# Editing a nanobody against ribosomal protein bS6

The target is small ribosomal subunit protein bS6 from unclassified Nitrospirota.

Target sequence: MPQLYESLFILRPSLADEDIPKMLDKVKATVERAGGTVEHLSNWGKRKLAYEIKQEKKGIYVQLNYRGNGAVVAELERLFRLDDAALKYLTVKVEDNKLPPAATEHAKEPEHGGVQ

Starting nanobody, numbered sequentially along the chain: QVQLQESGGGLVQAGGSLRLSCAASGRPVSSLAMGWYRQAPGKEREFVATINRGGRTGYADSVKGRFTISRDNAKNTVYLQMNSLKPEDTAVYYCAAVPPIGGLEFLRHPIVYQYWGQGTQVTVSS

Folding the sequences together gives this model.
């Protein structure tokens, strides 16, 4: 099996609702055009950043699992470097080459303030 | 909301040992991934150790074999046992936590963590 990678990218919190799916489609297309295969994508939603990035205190966290090689990773990270919507990104190899268990599905924690 | 309180820092001679504690409130530590980071003056915050929800651990190469992260669910506390301390281990040590996400490799990166303690100073004299 090709190497499994996991990328986390953080998008500007001000992205319009209709622009988020477009960005996610662009990310998936970039992986596939470079010869990789998208396995899973999860939008974690808007979260507080651990620290301020480019004057933003929040970001939209997206997690992506895909298979490929270093060229696929390089092309995807080039997209993130060039697109102003991306605040930050990181990519890791998944050492056991297996997708994380579904039981670790990220559930959004309620923000304080009583969201219904 | 998760709050983290660190303790156990101090001054110790090279070759000595120290145990740091990170008491959590708001959620059980068994429902979190947690980690220890350190920051020396003028340097970026550096990964030390992590423990995921399932209990798997990861360590920075510089501390492997000397430091051990562990968890006590009854006390809702995570520990960092630091043995064979060196002057280069001198730093402010931070505890961090996040609801479980991704694989163990992500937990090596500080941007992933949502909750941070205030830090505790560890100073290793020669």
């Amino acid at each position: 099996m090709p190497q499994l990678y996991e990328s986390l990218f953080i998008l500007r919190p001000s992205l319009a609702d209709e622009d988020i799916p477009k960005m996610l489609d662009k990310v998936k297309a970039t992986v596939e055009r470079a010869g990789g295969t998208v396995e899973h994508l999860s939008n974690w939603g808007k979260r507080k950043l651990a620290y301020e990035i480019k004057q933003e205190k929040k970001g939209i966290y997206v997690q992506l699992n895909y298979r490929g090689n270093g060229a696929v990773v390089a092309e995807l990270e080039r997209l993130f470097r060039l697109d102003d919507a991306a605040l930050k990104y990181l990519t890791v190899k998944v050492e056991d080459n297996k997708l994380p268990p579904a039981a670790t599905e990220h559930a959004k924690e309620p923000e304080h303030g009583g969201v219904q | 909301q998760v709050q983290l309180q660190e303790s156990g820092g101090g001054l110790v001679q090279a070759g000595g040992s120290l145990r740091l504690s990170c008491a959590a409130s708001g959620r059980p530590v068994s429902s979190l991934a947690m980690g220890w980071y350190r920051q020396a003056p003028g340097k970026e915050r550096e990964f030390v150790a992590t423990i995921n929800r399932g209990g798997r651990t990861g360590y920075a190469d510089s501390v492997k074999g000397r430091f051990t992260i562990s968890r006590d669910n009854a006390k809702n506390t995570v520990y960092l046992q630091m043995n064979s301390l060196k002057p280069e281990d001198t730093a402010v040590y931070y505890c961090a936590a996040v609801p479980p996400i991704g694989g163990l490799e992500f937990l090596r990166h500080p941007i992933v963590y949502q909750y941070w303690g205030q830090g505790t100073q560890v100073t290793v004299s020669s």

Binding has not been measured, and every structure and outcome here is a computed prediction.

## CDR3 and the target's β-sheet

The first variant carries I111E in the binder's CDR3 loop. I111 rests against target I10, Y51 and K88, and its backbone forms a hydrogen bond with target Y61. The edit is expected to reduce affinity relative to the starting design. No reliable complex is predicted, possibly because a charged carboxylate is costly to bury among largely nonpolar groups.

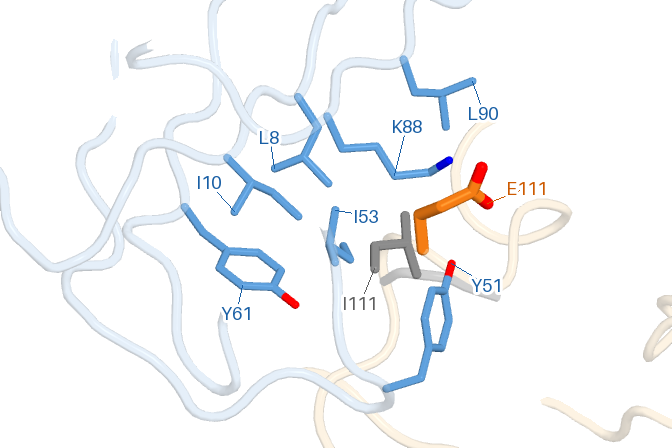
I111E near target I10, Y51, Y61 and K88, with the old side chain in gray, the new one in orange and target residues in blue. In every panel, a dashed line is a polar contact in that particular model; the text goes by what most predictions agree on, which may be fewer bonds.

F106W enlarges a binder ring that lies across target E6, S7, L8, L90 and V92. The calculation disfavors it, and the starting design stays. The binder's placement becomes uncertain, so new contacts cannot be assigned, but the indole may be too bulky for this patch of sheet.

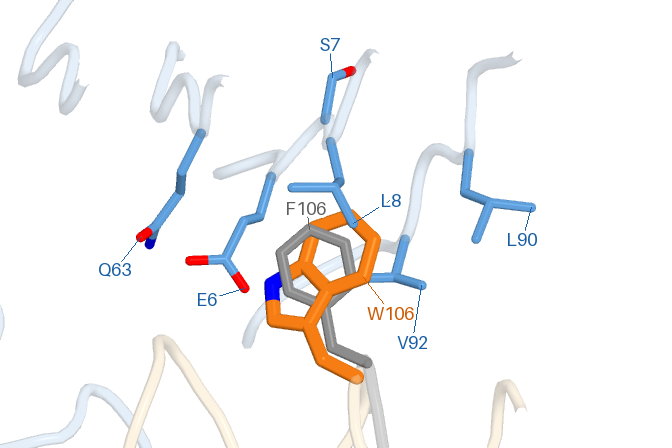
F106W beside target E6, L8, L90 and V92.

F106Q replaces the same ring, which covers target L8, L90 and V92, with a flexible amide. This is also expected to reduce affinity, and no dependable binding mode emerges. A polar group is probably a poor partner for these aliphatic side chains.

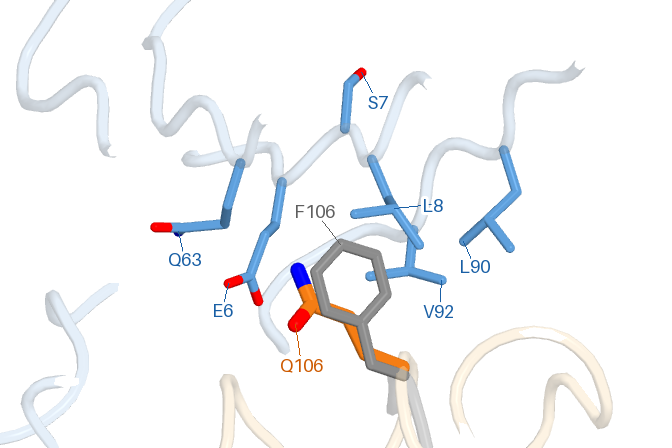
F106Q laid onto the earlier design's pose, near target E6, L8, L90 and V92.

Further along CDR3, Q114D alters a glutamine that lies against target R47 and hydrogen bonds to it. The variant is disfavored and set aside, with its bound arrangement left unresolved. An acid beside an arginine can form a salt bridge, but aspartate is shorter than glutamine and may not reach as well.

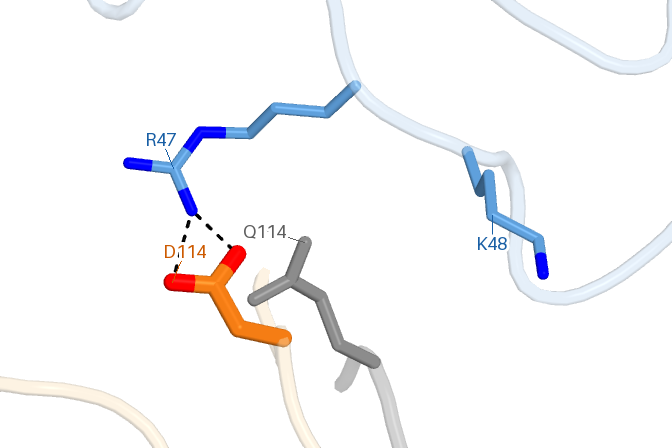
Q114D next to target R47 and K48.

F106L puts a branched aliphatic side chain where the binder's phenylalanine meets target E6, S7, L8, L90 and V92. It is expected to enhance affinity, and this variant becomes the best design so far. Leucine keeps all of those neighbors except S7. Together with the tryptophan and glutamine results, this suggests a site that suits a nonpolar group of moderate size.

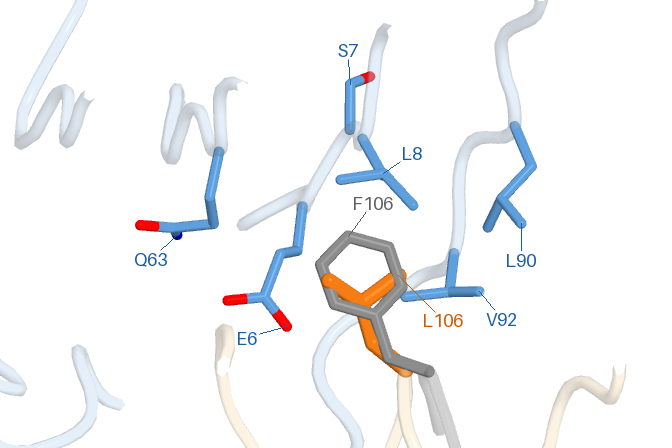
F106L among target E6, L8, L90 and V92.

With F106L carried forward, G103S adds a side chain to a binder residue whose backbone hydrogen bonds to target E6. The calculation favors the edit, and it is kept. Serine preserves the backbone bond, offers its hydroxyl to E6 as well, and touches target V94. The gain plausibly comes from reinforcing an existing polar contact with a group small enough to fit.

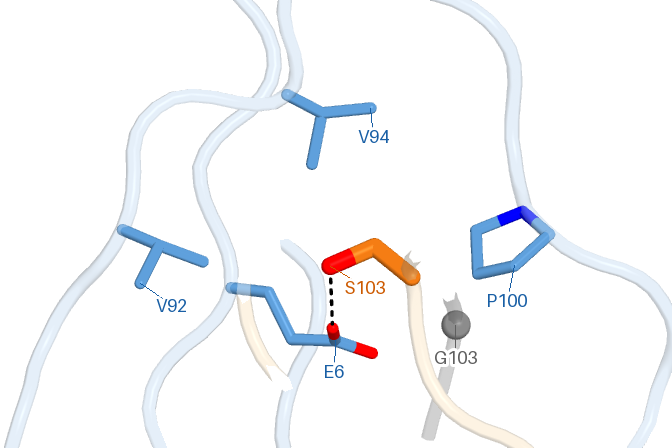
G103S with target E6, V92 and V94.

L106K introduces a positive charge where the binder's leucine contacts target E6, L8, L90 and V92. Predicted affinity falls sharply against the best design so far, so leucine stays. The model cannot place this variant with confidence. Although lysine might pair with E6, the cost of stripping water from its charge among nonpolar residues probably outweighs that attraction.

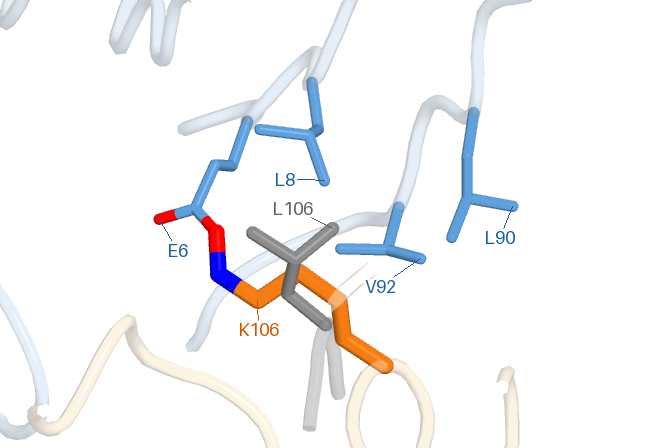
L106K facing target E6, L8, L90 and V92.

## Around target W44 and the nearby loops

P100E replaces a CDR3 proline that only grazes target W44. The calculation strongly favors this edit, which joins F106L and G103S in the best design so far. Binder E100 lies against W44 and forms a salt bridge with target R47, while binder L106 loses contact with target L8. The new packing and charge pairing likely outweigh that loss. Q114D also puts an acid near R47, so position and reach appear to matter along with charge.

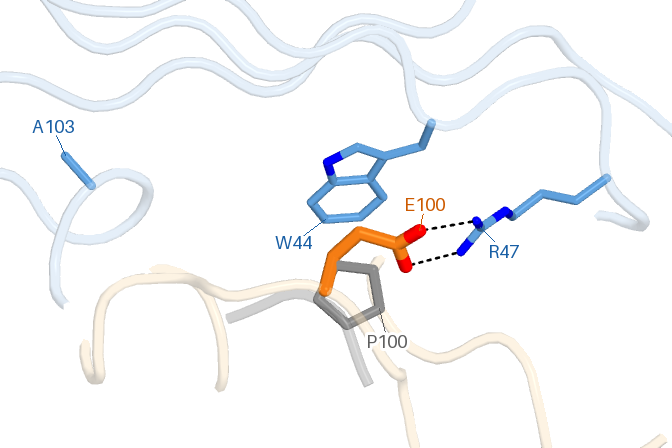
Binder P100E beside target W44 and R47.

Next door, I101Q changes a binder residue that now touches target A102 and makes a backbone hydrogen bond to target Q63. Predicted affinity is about the same, and isoleucine is retained. Glutamine trades those contacts for one with the target's own P100, suggesting that this position does not depend on a nonpolar side chain.

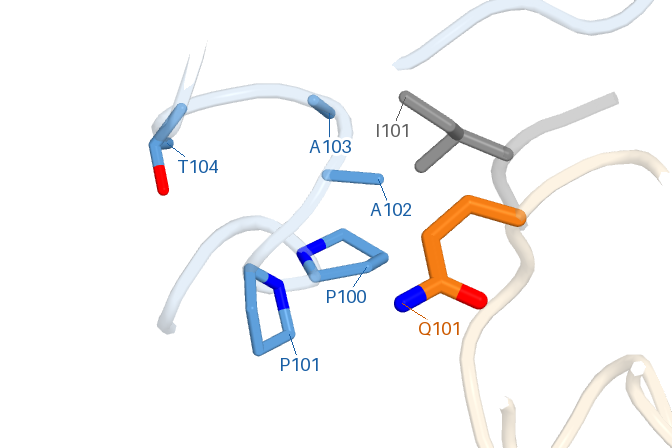
Binder I101Q near target P100, P101 and A102.

Y113K swaps a ring for a charged chain at a CDR3 position that just brushes target A50. The calculation is indifferent, and the edit is not kept. Lysine is similarly marginal to the interface, which may explain the tolerance. Binder framework residue W116 loses its contact with A50 at no evident cost.

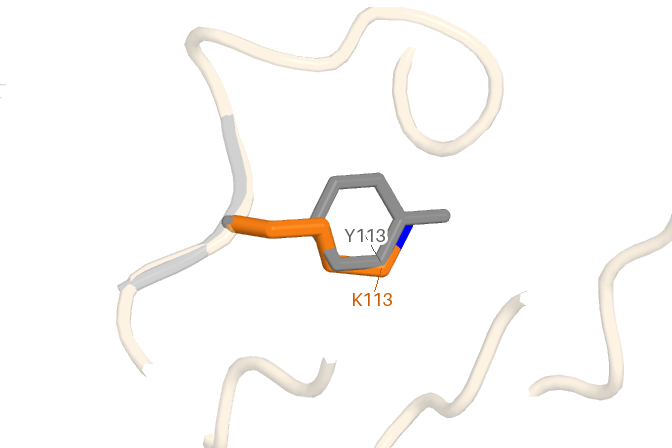
Y113K, with no target residue close enough to be drawn.

I111D places a short acid where the binder's isoleucine now nestles among target I10, Y51, I53 and K88, its backbone bonded to Y61. The edit is expected to reduce affinity greatly and is dropped. Aspartate gains a hydrogen bond to Y51 and a salt bridge with K88, but the original contacts vanish and the binder shifts. Binder R27 now meets target E105, and binder R53 meets target P100 and the backbone of P101. Meanwhile, binder E100, I101 and V112 lose their respective links to target R47 (the salt bridge), A102 and W44. As with I111E, the likely problem is the loss of a hydrophobic anchor, which new polar contacts do not offset.

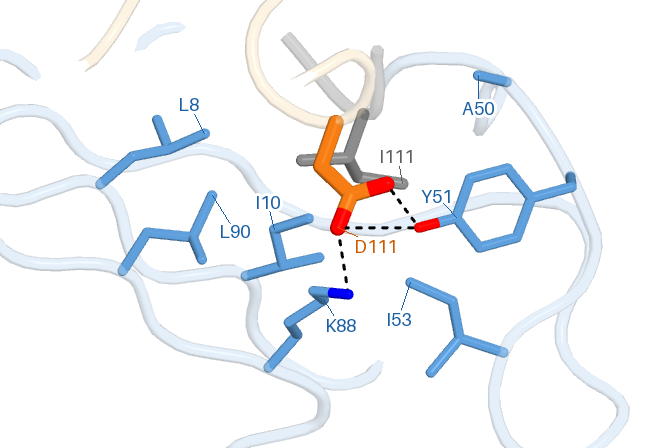
I111D among target I10, Y51, I53 and K88.

## The target's C-terminal stretch and the sheet face

I101V trims the binder residue that touches target A102 and bonds through its backbone to target Q63. Expected affinity holds about level, so the best design so far stands. Valine contacts target P100 and A102 without the bond to Q63. Since glutamine is tolerated too, neither that bond nor the exact side chain seems essential.

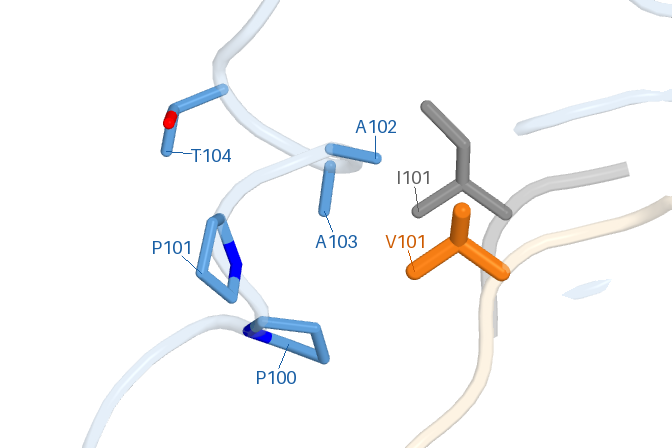
Binder I101V alongside target P100, P101 and A102.

In CDR2, G54T adds a side chain at a position with no consistent target contact. The calculation shows no clear preference, and glycine remains. Threonine only skims target P101, probably too lightly to matter.

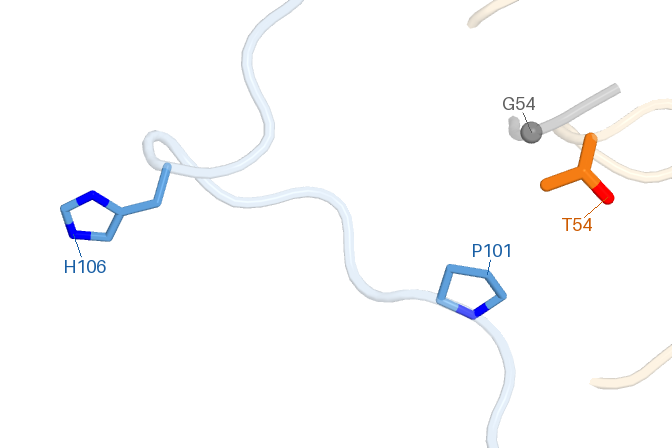
G54T near target P101 and H106.

L106I moves the branch point of the binder side chain that currently contacts target E6 and L90. The variant is neither favored nor disfavored, and leucine is kept. Isoleucine also reaches target L8 and V92, so the contacts alone do not explain the tie. Both isomers seem to supply suitable nonpolar bulk.

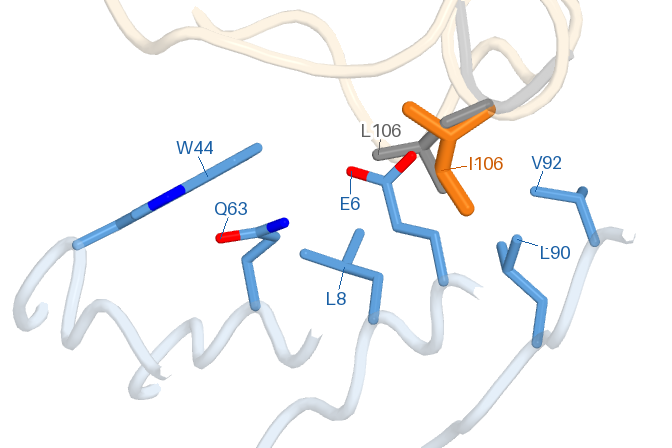
L106I against target E6, L8, L90 and V92.

V98I lengthens a CDR3 residue at the fringe of target W44 and R47. Predicted affinity is essentially unchanged, and the edit is not carried forward. Isoleucine sits more closely against W44, but the added surface is perhaps too small to make a difference.

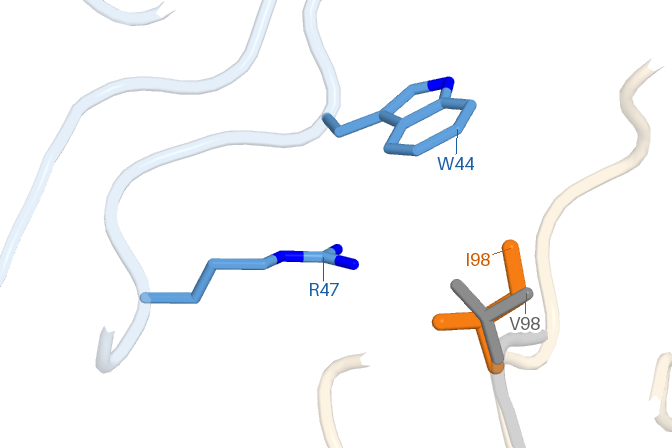
V98I beside target W44 and R47.

## The interface as a whole

The best design overall combines P100E, G103S and F106L. The calculation strongly favors it over the start and predicts its interface with confidence.

Final sequence: QVQLQESGGGLVQAGGSLRLSCAASGRPVSSLAMGWYRQAPGKEREFVATINRGGRTGYADSVKGRFTISRDNAKNTVYLQMNSLKPEDTAVYYCAAVPEIGSLELLRHPIVYQYWGQGTQVTVSS

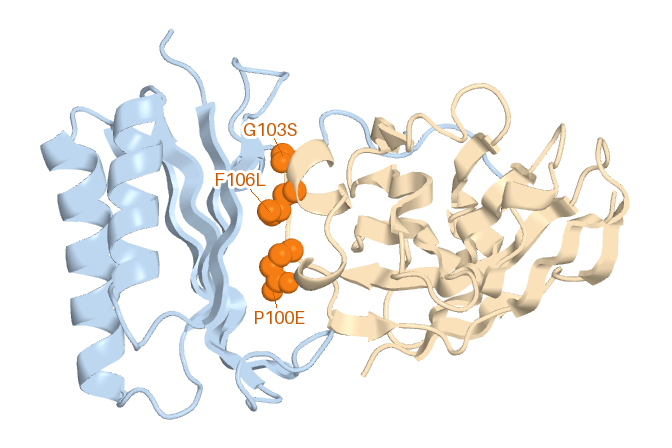
The final complex, with the target in pale blue, the binder in pale orange and side chains that differ from the start as orange spheres.

The predictions favor a binder whose CDR3 covers the target's sheet with nonpolar side chains supported by well-placed polar ones. Binder position 111 suits isoleucine, set among target I10, Y51, I53 and K88. Position 106 suits leucine or isoleucine near target L90. Glutamate at 100 and glutamine at 114 both engage target R47, while serine at 103 hydrogen bonds to target E6 through backbone and side chain. Binder positions 54, 98, 101 and 113 accept the edits tried without clear benefit.

The calculation argues against acids at 111, aspartate at 114, and aromatic, polar or positively charged side chains at 106. It favors an added charge where that charge can reach a partner without displacing a hydrophobic anchor.